The target was interleukin-15 from Marmota monax.

Target sequence: NWEDVRKDLQKIENLIQSLHMDATLYTESDVHPRCKVTAMNCFLLELEVISHESRDGDIEETVKNLILLANSSLSSNGNITESGCKVCEELEEKNITEFLESFKHIVQMFINPP

Starting nanobody, numbered sequentially along the chain: EVKLVESGGGLVQPGGSLRLSCAASGFTFSQAKMGWYRQTPGKQRDLVADIITDRSARYGDSVKGRFTISRDNTKNTVYLQMNSLKPEDTAVYYCAARNPLKPGEEYWGQGTQVTVSS

Computed backbone of the complex, before any changes:
């Protein structure tokens, strides 16, 4: 469920705080409800970039678990097809701190939909 | 349907170079984690290199500095440039595609033989 996704995201943030990574990540900062699933998938793909760059086993395991939880939670809402949404590569690139802040925000939208 | 077609293998002398290609179809290539693995008889497949998006590549320790993975999303193709080849690089090289959003879902090519010998 999305609460477990939030917990894993907090764990990733804590594990990353002592690392100095220069990665920039495609980040949707203004998620429209009509495109929330598309935006979530973009966040998950970019989280895999963080995992890949970290080369840290704890981060990699936590990211793998987060993606599994998010996919399970998305499937519980049925197969949703969204149109008119930006592709991930059209999004602005942000640093890891800004990326994680935006990611936490969209996860909260899934926990408590408007 | 997912298809991965490798090419570029062959026989090369030590110190030589080869460039492997893997043409892909049947999935959203730009979002896939693409990789090259190699296998010698009686051993498990070893990661040679992988790349996610166009920005993040990783290499096995034995090939770092000699091999370069790259991708061309306009041609749905992933490449492995192999330089300074050694006899120890002799193996069947496999192209793989993995969906980062569905762990455990992976696709493999048929493999291409690379032989480094005098």
């Amino acid at each position: 469920n999305w609460e477990d996704v939030r917990k894993d995201l907090q764990k990733i943030e804590n594990l990353i705080q002592s690392l100095h990574m220069d990665a920039t990540l495609y980040t949707e900062s203004d998620v429209h409800p009509r495109c929330k699933v598309t935006a979530m998938n973009c966040f998950l793909l970019e989280l895999e970039v963080i995992s890949h760059e970290s080369r840290d086993g704890d981060i990699e395991e936590t990211v793998k678990n987060l993606i599994l939880l998010a996919n399970s939670s998305l499937s519980s809402n049925g197969n949703i097809t969204e149109s008119g949404c930006k592709v991930c590569e059209e999004l602005e690139e942000k640093n890891i701190t800004e990326f994680l802040e935006s990611f936490k925000h969209i996860v909260q939208m899934f926990i408590n939909p408007p | 349907e997912v298809k991965l077609v490798e090419s570029g293998g062959g026989l090369v002398q030590p110190g030589g170079s080869l460039r492997l290609s893997c043409a892909a179809s049947g999935f959203t290539f730009s979002q896939a984690k693409m990789g090259w693995y190699r296998q010698t008889p009686g051993k498990q497949r070893d990661l040679v290199a992988d790349i996610i998006t166009d920005r993040s590549a990783r290499y096995g320790d034995s090939v770092k500095g000699r091999f370069t993975i790259s991708r061309d999303n306009t041609k749905n193709t992933v490449y492995l440039q192999m330089n300074s080849l050694k006899p120890e690089d002799t193996a069947v090289y496999y192209c793989a595609a993995r969906n980062p959003l569905k762990p455990g879902e992976e696709y493999w090519g048929q493999g291409t033989q690379v032989t480094v010998s005098s």

All structures and outcomes described here were computed, and none was measured in an experiment.

## Mutant 1: P103Y

In the starting design, the first template, Pro103 of CDR3 rested against the target's Ile67 and Leu68. Replacing it with tyrosine was predicted to be tolerated, without benefit, and the template was kept. The tyrosine retained both contacts, reached target Lys64 and hydrogen-bonded to target Glu48, while binder Leu101 lost touch with target Asn41. Extra contacts evidently did not guarantee a better design.

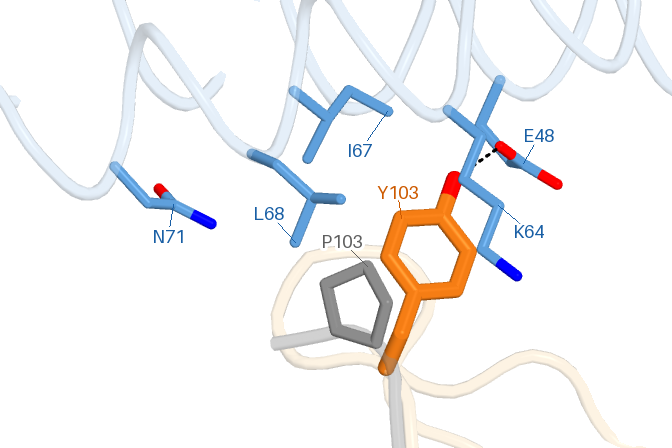
P103Y, with the old side chain in gray, the new one in orange, and target Glu48, Lys64, Ile67, Leu68 and Asn71 in blue. Here and below, any dashes link polar atoms that lie close in one sampled model; the text goes by what most predictions agree on, which may be fewer bonds.

## Mutant 2: S56I, A57T, P100N

In CDR2, Ser56 hydrogen-bonded to target His52 and Glu53, and Ala57 grazed that histidine. In CDR3, Pro100 lay against target Leu45 and Glu48. Mutating all three came out behind in the prediction, and the binder could not be placed reliably. Isoleucine lacks serine's hydroxyl, and asparagine is a polar partner for a leucine, so either could have contributed.

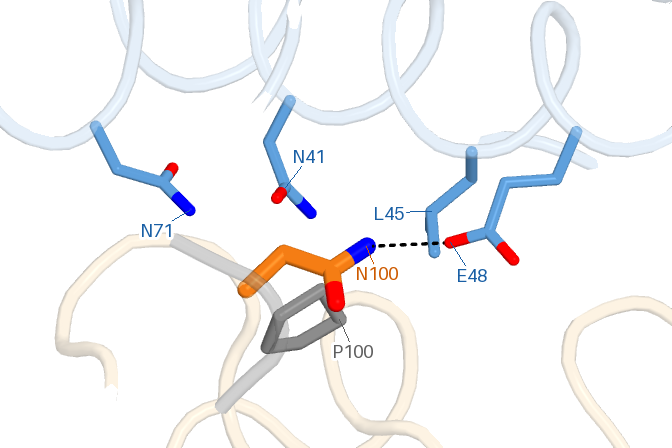
P100N, with the template overlaid on the new pose, near target Asn41, Leu45, Glu48 and Asn71.

## Mutant 3: I52Q, R58N

The binder's Ile52 sat against target Glu48, Val49 and His52, while its CDR2 neighbor Arg58 both touched and hydrogen-bonded to that histidine. The paired mutations were predicted to be severely damaging. No dependable pose emerged. Shorter or more polar side chains may have undone the packing around target Val49 and His52, though the two effects could not be separated.

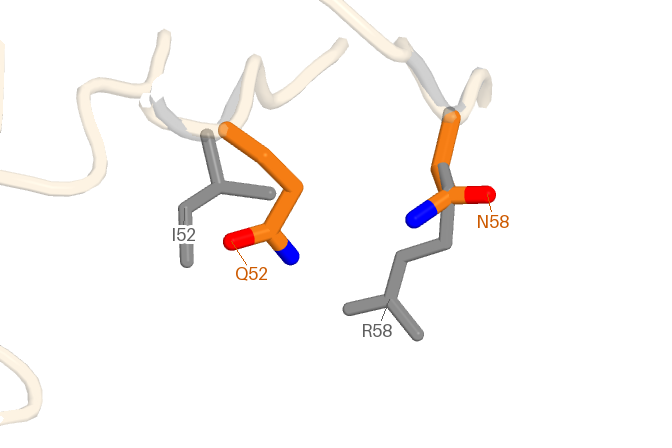
I52Q and R58N, with the template overlaid on the new pose and no target residue close enough to draw.

## Mutant 4: S56K

Here the only mutation was at binder Ser56, the hydrogen-bond partner of target His52 and Glu53. Lysine came out behind in the prediction, with its placement uncertain. A positive charge might have seemed a good match for Glu53, but the site probably needed a small side chain that could bond at close range.

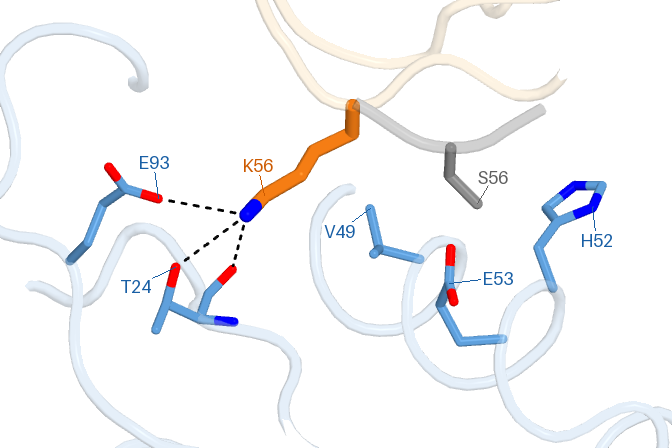
S56K with target Thr24, Val49, His52, Glu53 and Glu93.

## Mutant 5: P100L

Leucine replaced the CDR3 proline that lay against target Leu45 and Glu48. The mutant came out slightly ahead in the prediction and became the template. Leu100 touched the same residues, so the small gain may have reflected a better hydrophobic fit to Leu45 or a less constrained loop backbone.

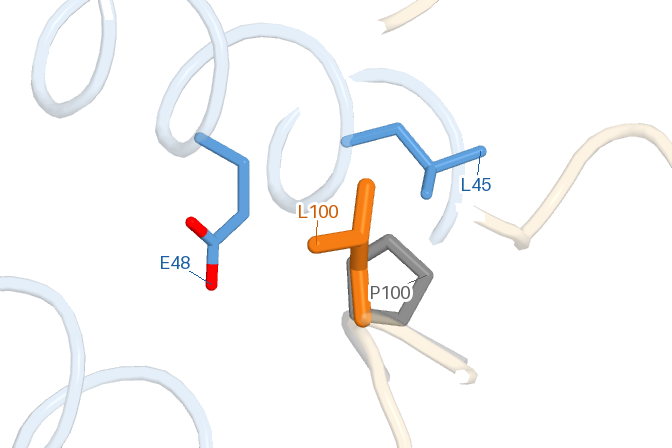
P100L beside target Leu45 and Glu48.

## Mutant 6: I52Y, K102Q

In the new template, binder Ile52 contacted target Glu48 and His52, whereas Lys102 of CDR3 only brushed target Asn71. The prediction put this double mutant far behind and gave no trustworthy pose. The likelier cause was a bulky aromatic ring crowding the space that isoleucine had filled, although K102Q was not tested alone.

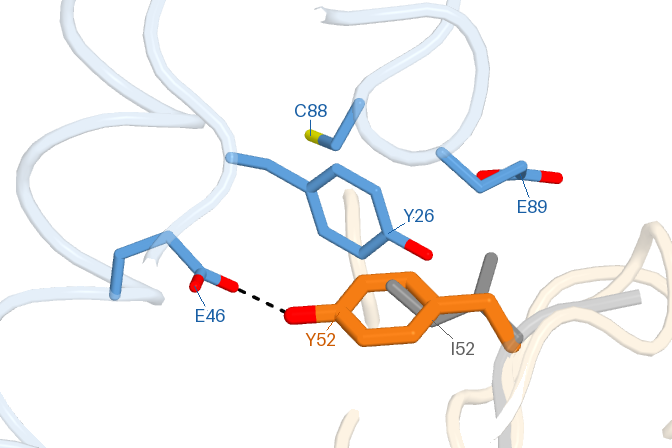
I52Y, with the template overlaid on the new pose, near target Tyr26, Glu46, Cys88 and Glu89.

## Mutant 7: R55K

The binder's Arg55, in CDR2, formed a salt bridge with target Glu46, leaned on Tyr26 and hydrogen-bonded to the backbone of Thr24. Lysine came out level in the prediction and was not carried forward. It kept the Thr24 and Tyr26 contacts but paired with target Glu93 instead, while binder Asp50, Asp54 and Ser56 lost hydrogen bonds. Either long, positive side chain seemed to suit this acidic patch.

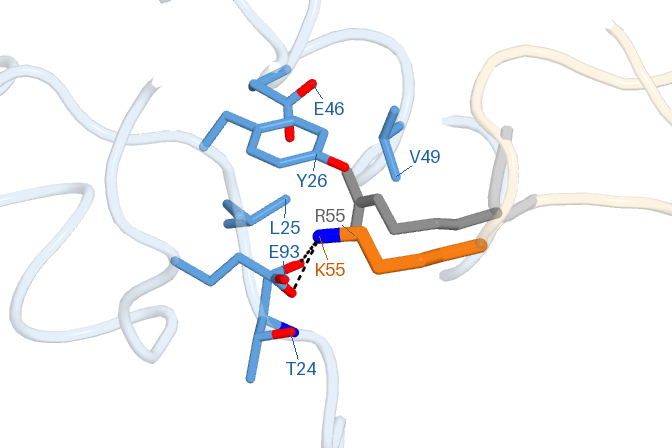
R55K among target Thr24, Leu25, Tyr26, Glu46, Val49 and Glu93.

## Mutant 8: T53G, R58K, P103I

Binder Thr53 made only glancing contact with target Glu46 and Val49, Arg58 bonded to and lay against target His52, and Pro103 touched target Leu68. Together, the mutations were predicted to be advantageous, and all three entered the template.

Gly53 made no lasting contact, Lys58 lay along the target's His52 and Arg55, and Ile103 reached target Lys64 as well as Leu68. Binder Ser56 gained a backbone hydrogen bond to target His52 and packing against Glu53, although binder Asp54 lost its bond to target Tyr26. Glycine may have let CDR2 settle closer, but no single mutation could be credited.

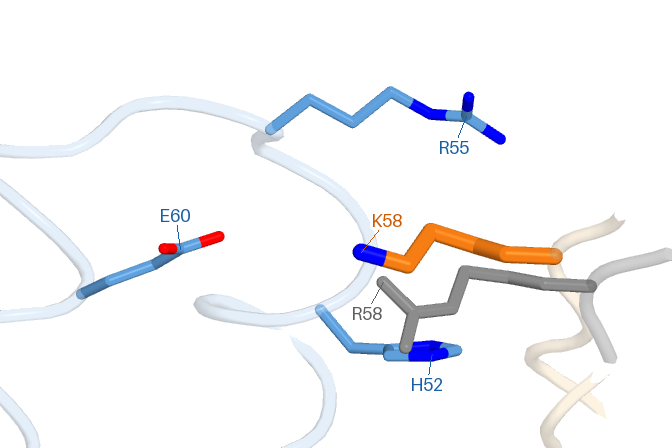
R58K with target His52, Arg55 and Glu60.

## Mutant 9: R55H, A57N

Binder Arg55 now formed salt bridges with target Glu46 and Glu93 while still contacting Thr24 and Tyr26. Binder Ala57 scarcely reached the target's His52 and Arg55. Changing both was predicted to be highly damaging and left the pose unresolved. Histidine is shorter than arginine or lysine and mostly uncharged, so it plausibly failed to engage the glutamates, though A57N may have shared the blame.

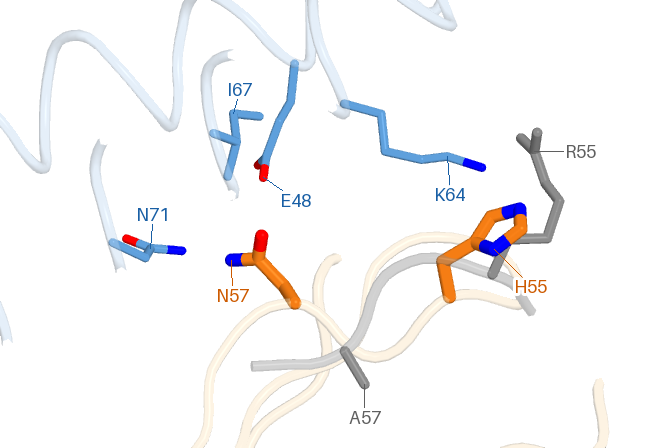
R55H and A57N, with the template overlaid on the new pose, near target Glu48, Lys64, Ile67 and Asn71.

## Mutant 10: S56N, L100Y, I103L

These mutations replaced the binder's Ser56, bonded to target His52 and Glu53; Leu100, against target Leu45 and Glu48; and Ile103, against target Lys64 and Leu68. The mutant fell far behind in the prediction, with no reliable contacts to inspect. Each replacement tried for Ser56 had been larger and had appeared in a losing mutant, consistent with a tight site. Tyrosine's bulk at position 100 was another possible cause.

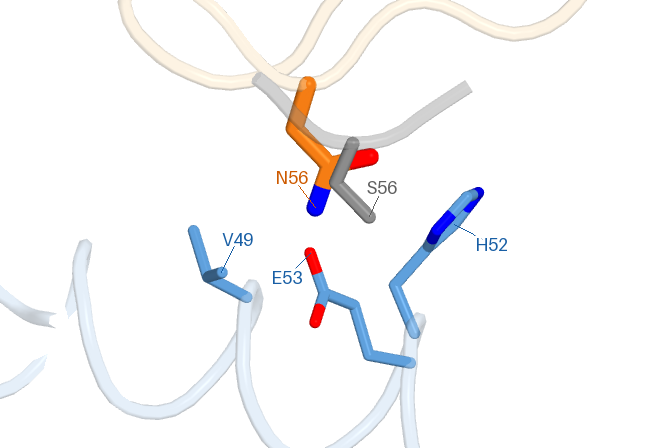
S56N beside target Val49, His52 and Glu53.

## Mutant 11: D50Q

Asp50 of CDR2, which hydrogen-bonded to target His52, became glutamine. This mutation alone was predicted to be severely damaging, and no convincing complex resulted. Glutamine can also form hydrogen bonds, so its extra length may have been a poor fit beside the histidine.

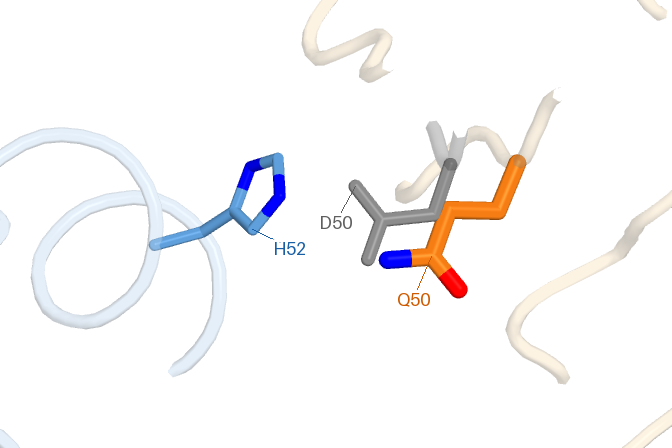
D50Q next to target His52.

## Mutant 12: K58Q, L100R, K102V

In the template, Lys58 lay along the target's His52 and Arg55, Leu100 covered target Leu45 and Glu48, and Lys102 skimmed target Asn71. The combination came out far behind in the prediction.

Gln58 hydrogen-bonded to target Arg55 and the His52 backbone, and Val102 remained peripheral. Arg100 bonded to the backbone of target Leu45 and, like binder Arg98, formed a salt bridge with Glu48. Binder Ser56 lost its backbone bond to target His52. These mostly favorable-looking contacts did not explain so large a loss, though placing a charge against Leu45 may have been costly.

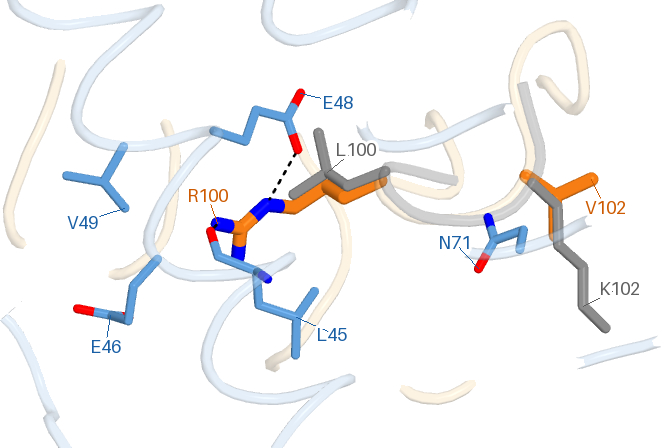
L100R and K102V with target Leu45, Glu46, Glu48, Val49 and Asn71.

## Mutant 13: Q31N, R98E

Gln31 of CDR1 rested on target Leu45, and Arg98 of CDR3 made marginal contact with target Glu48. This pair of mutations was predicted to be advantageous, and the mutant became the template. Asn31 stayed on Leu45, while Glu98 formed a new salt bridge with target Lys64. That charge pairing was the most visible explanation, but Q31N could also have helped.

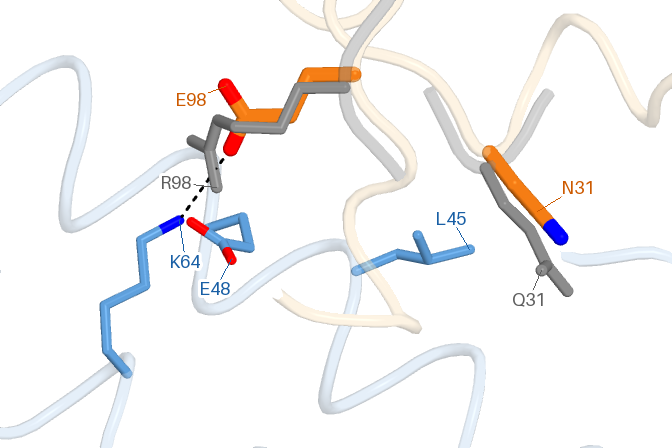
Q31N and R98E with target Leu45, Glu48 and Lys64.

## Mutant 14: D50T, K58Q

Binder Asp50 touched and hydrogen-bonded to target His52, and binder Lys58 contacted the target's His52 and Arg55. The mutations were predicted to be tolerated, with no gain, so the template stood.

Thr50 preserved the hydrogen bond, Gln58 bonded to target Arg55 and the His52 backbone, and binder Glu98 came near the like-charged target Glu48. Set beside D50Q, this suggested that position 50 needed a short polar side chain more than a charge. It also made K58Q a less likely cause of the loss in mutant 12.

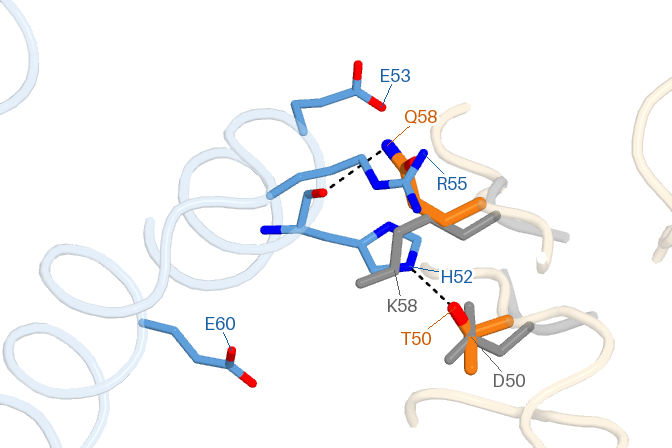
D50T and K58Q with target His52, Glu53, Arg55 and Glu60.

## Mutant 15: I103P

Binder Ile103, by now touching target Lys64, Ile67 and Leu68, was returned to proline. The prediction placed the mutant about level with the template, which was retained. Proline kept the Ile67 and Leu68 contacts, while binder Leu101 lost its backbone hydrogen bond to target Asn71. Position 103 appeared permissive, hinting that mutant 8 owed more to its CDR2 mutations.

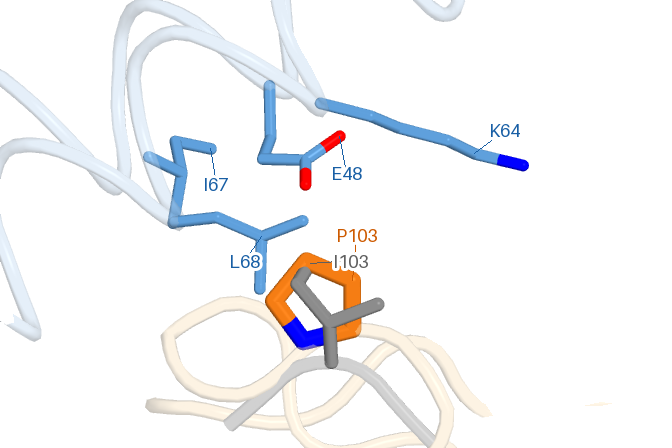
I103P with target Glu48, Lys64, Ile67 and Leu68.

## The best design and what the target favored

Mutant 13 was the best overall, carrying Q31N, T53G, R58K, R98E, P100L and P103I. It came out far ahead of the start in the prediction, with moderate confidence in its modelled interface.

Final sequence: EVKLVESGGGLVQPGGSLRLSCAASGFTFSNAKMGWYRQTPGKQRDLVADIIGDRSAKYGDSVKGRFTISRDNTKNTVYLQMNSLKPEDTAVYYCAAENLLKIGEEYWGQGTQVTVSS

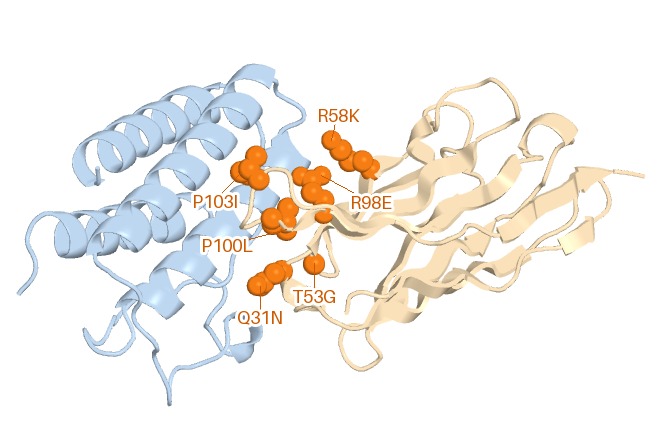
The final complex, with the target in pale blue, the binder in pale orange and side chains that differ from the start as orange spheres.

The predictions favored a CDR2 fitted closely around target His52: a short hydrogen-bonding residue at binder position 50, isoleucine at 52 and serine at 56, with more latitude at 58. Binder position 55 was best served by a long, positive side chain facing target Glu46 or Glu93. In CDR3, the favored design placed leucines at 100 and 101 over target Leu45 and its neighbors, and glutamate at 98 opposite target Lys64. Position 103 accepted proline, isoleucine or tyrosine.

The clearest things to avoid were glutamine at binder position 50 and lysine at 56, each predicted to be damaging alone. Combined mutations also cast doubt on polar or aromatic residues at 52 and 100, histidine at 55 and other enlargements at 56. Added hydrogen bonds and salt bridges were not, by themselves, a dependable sign of a better predicted binder.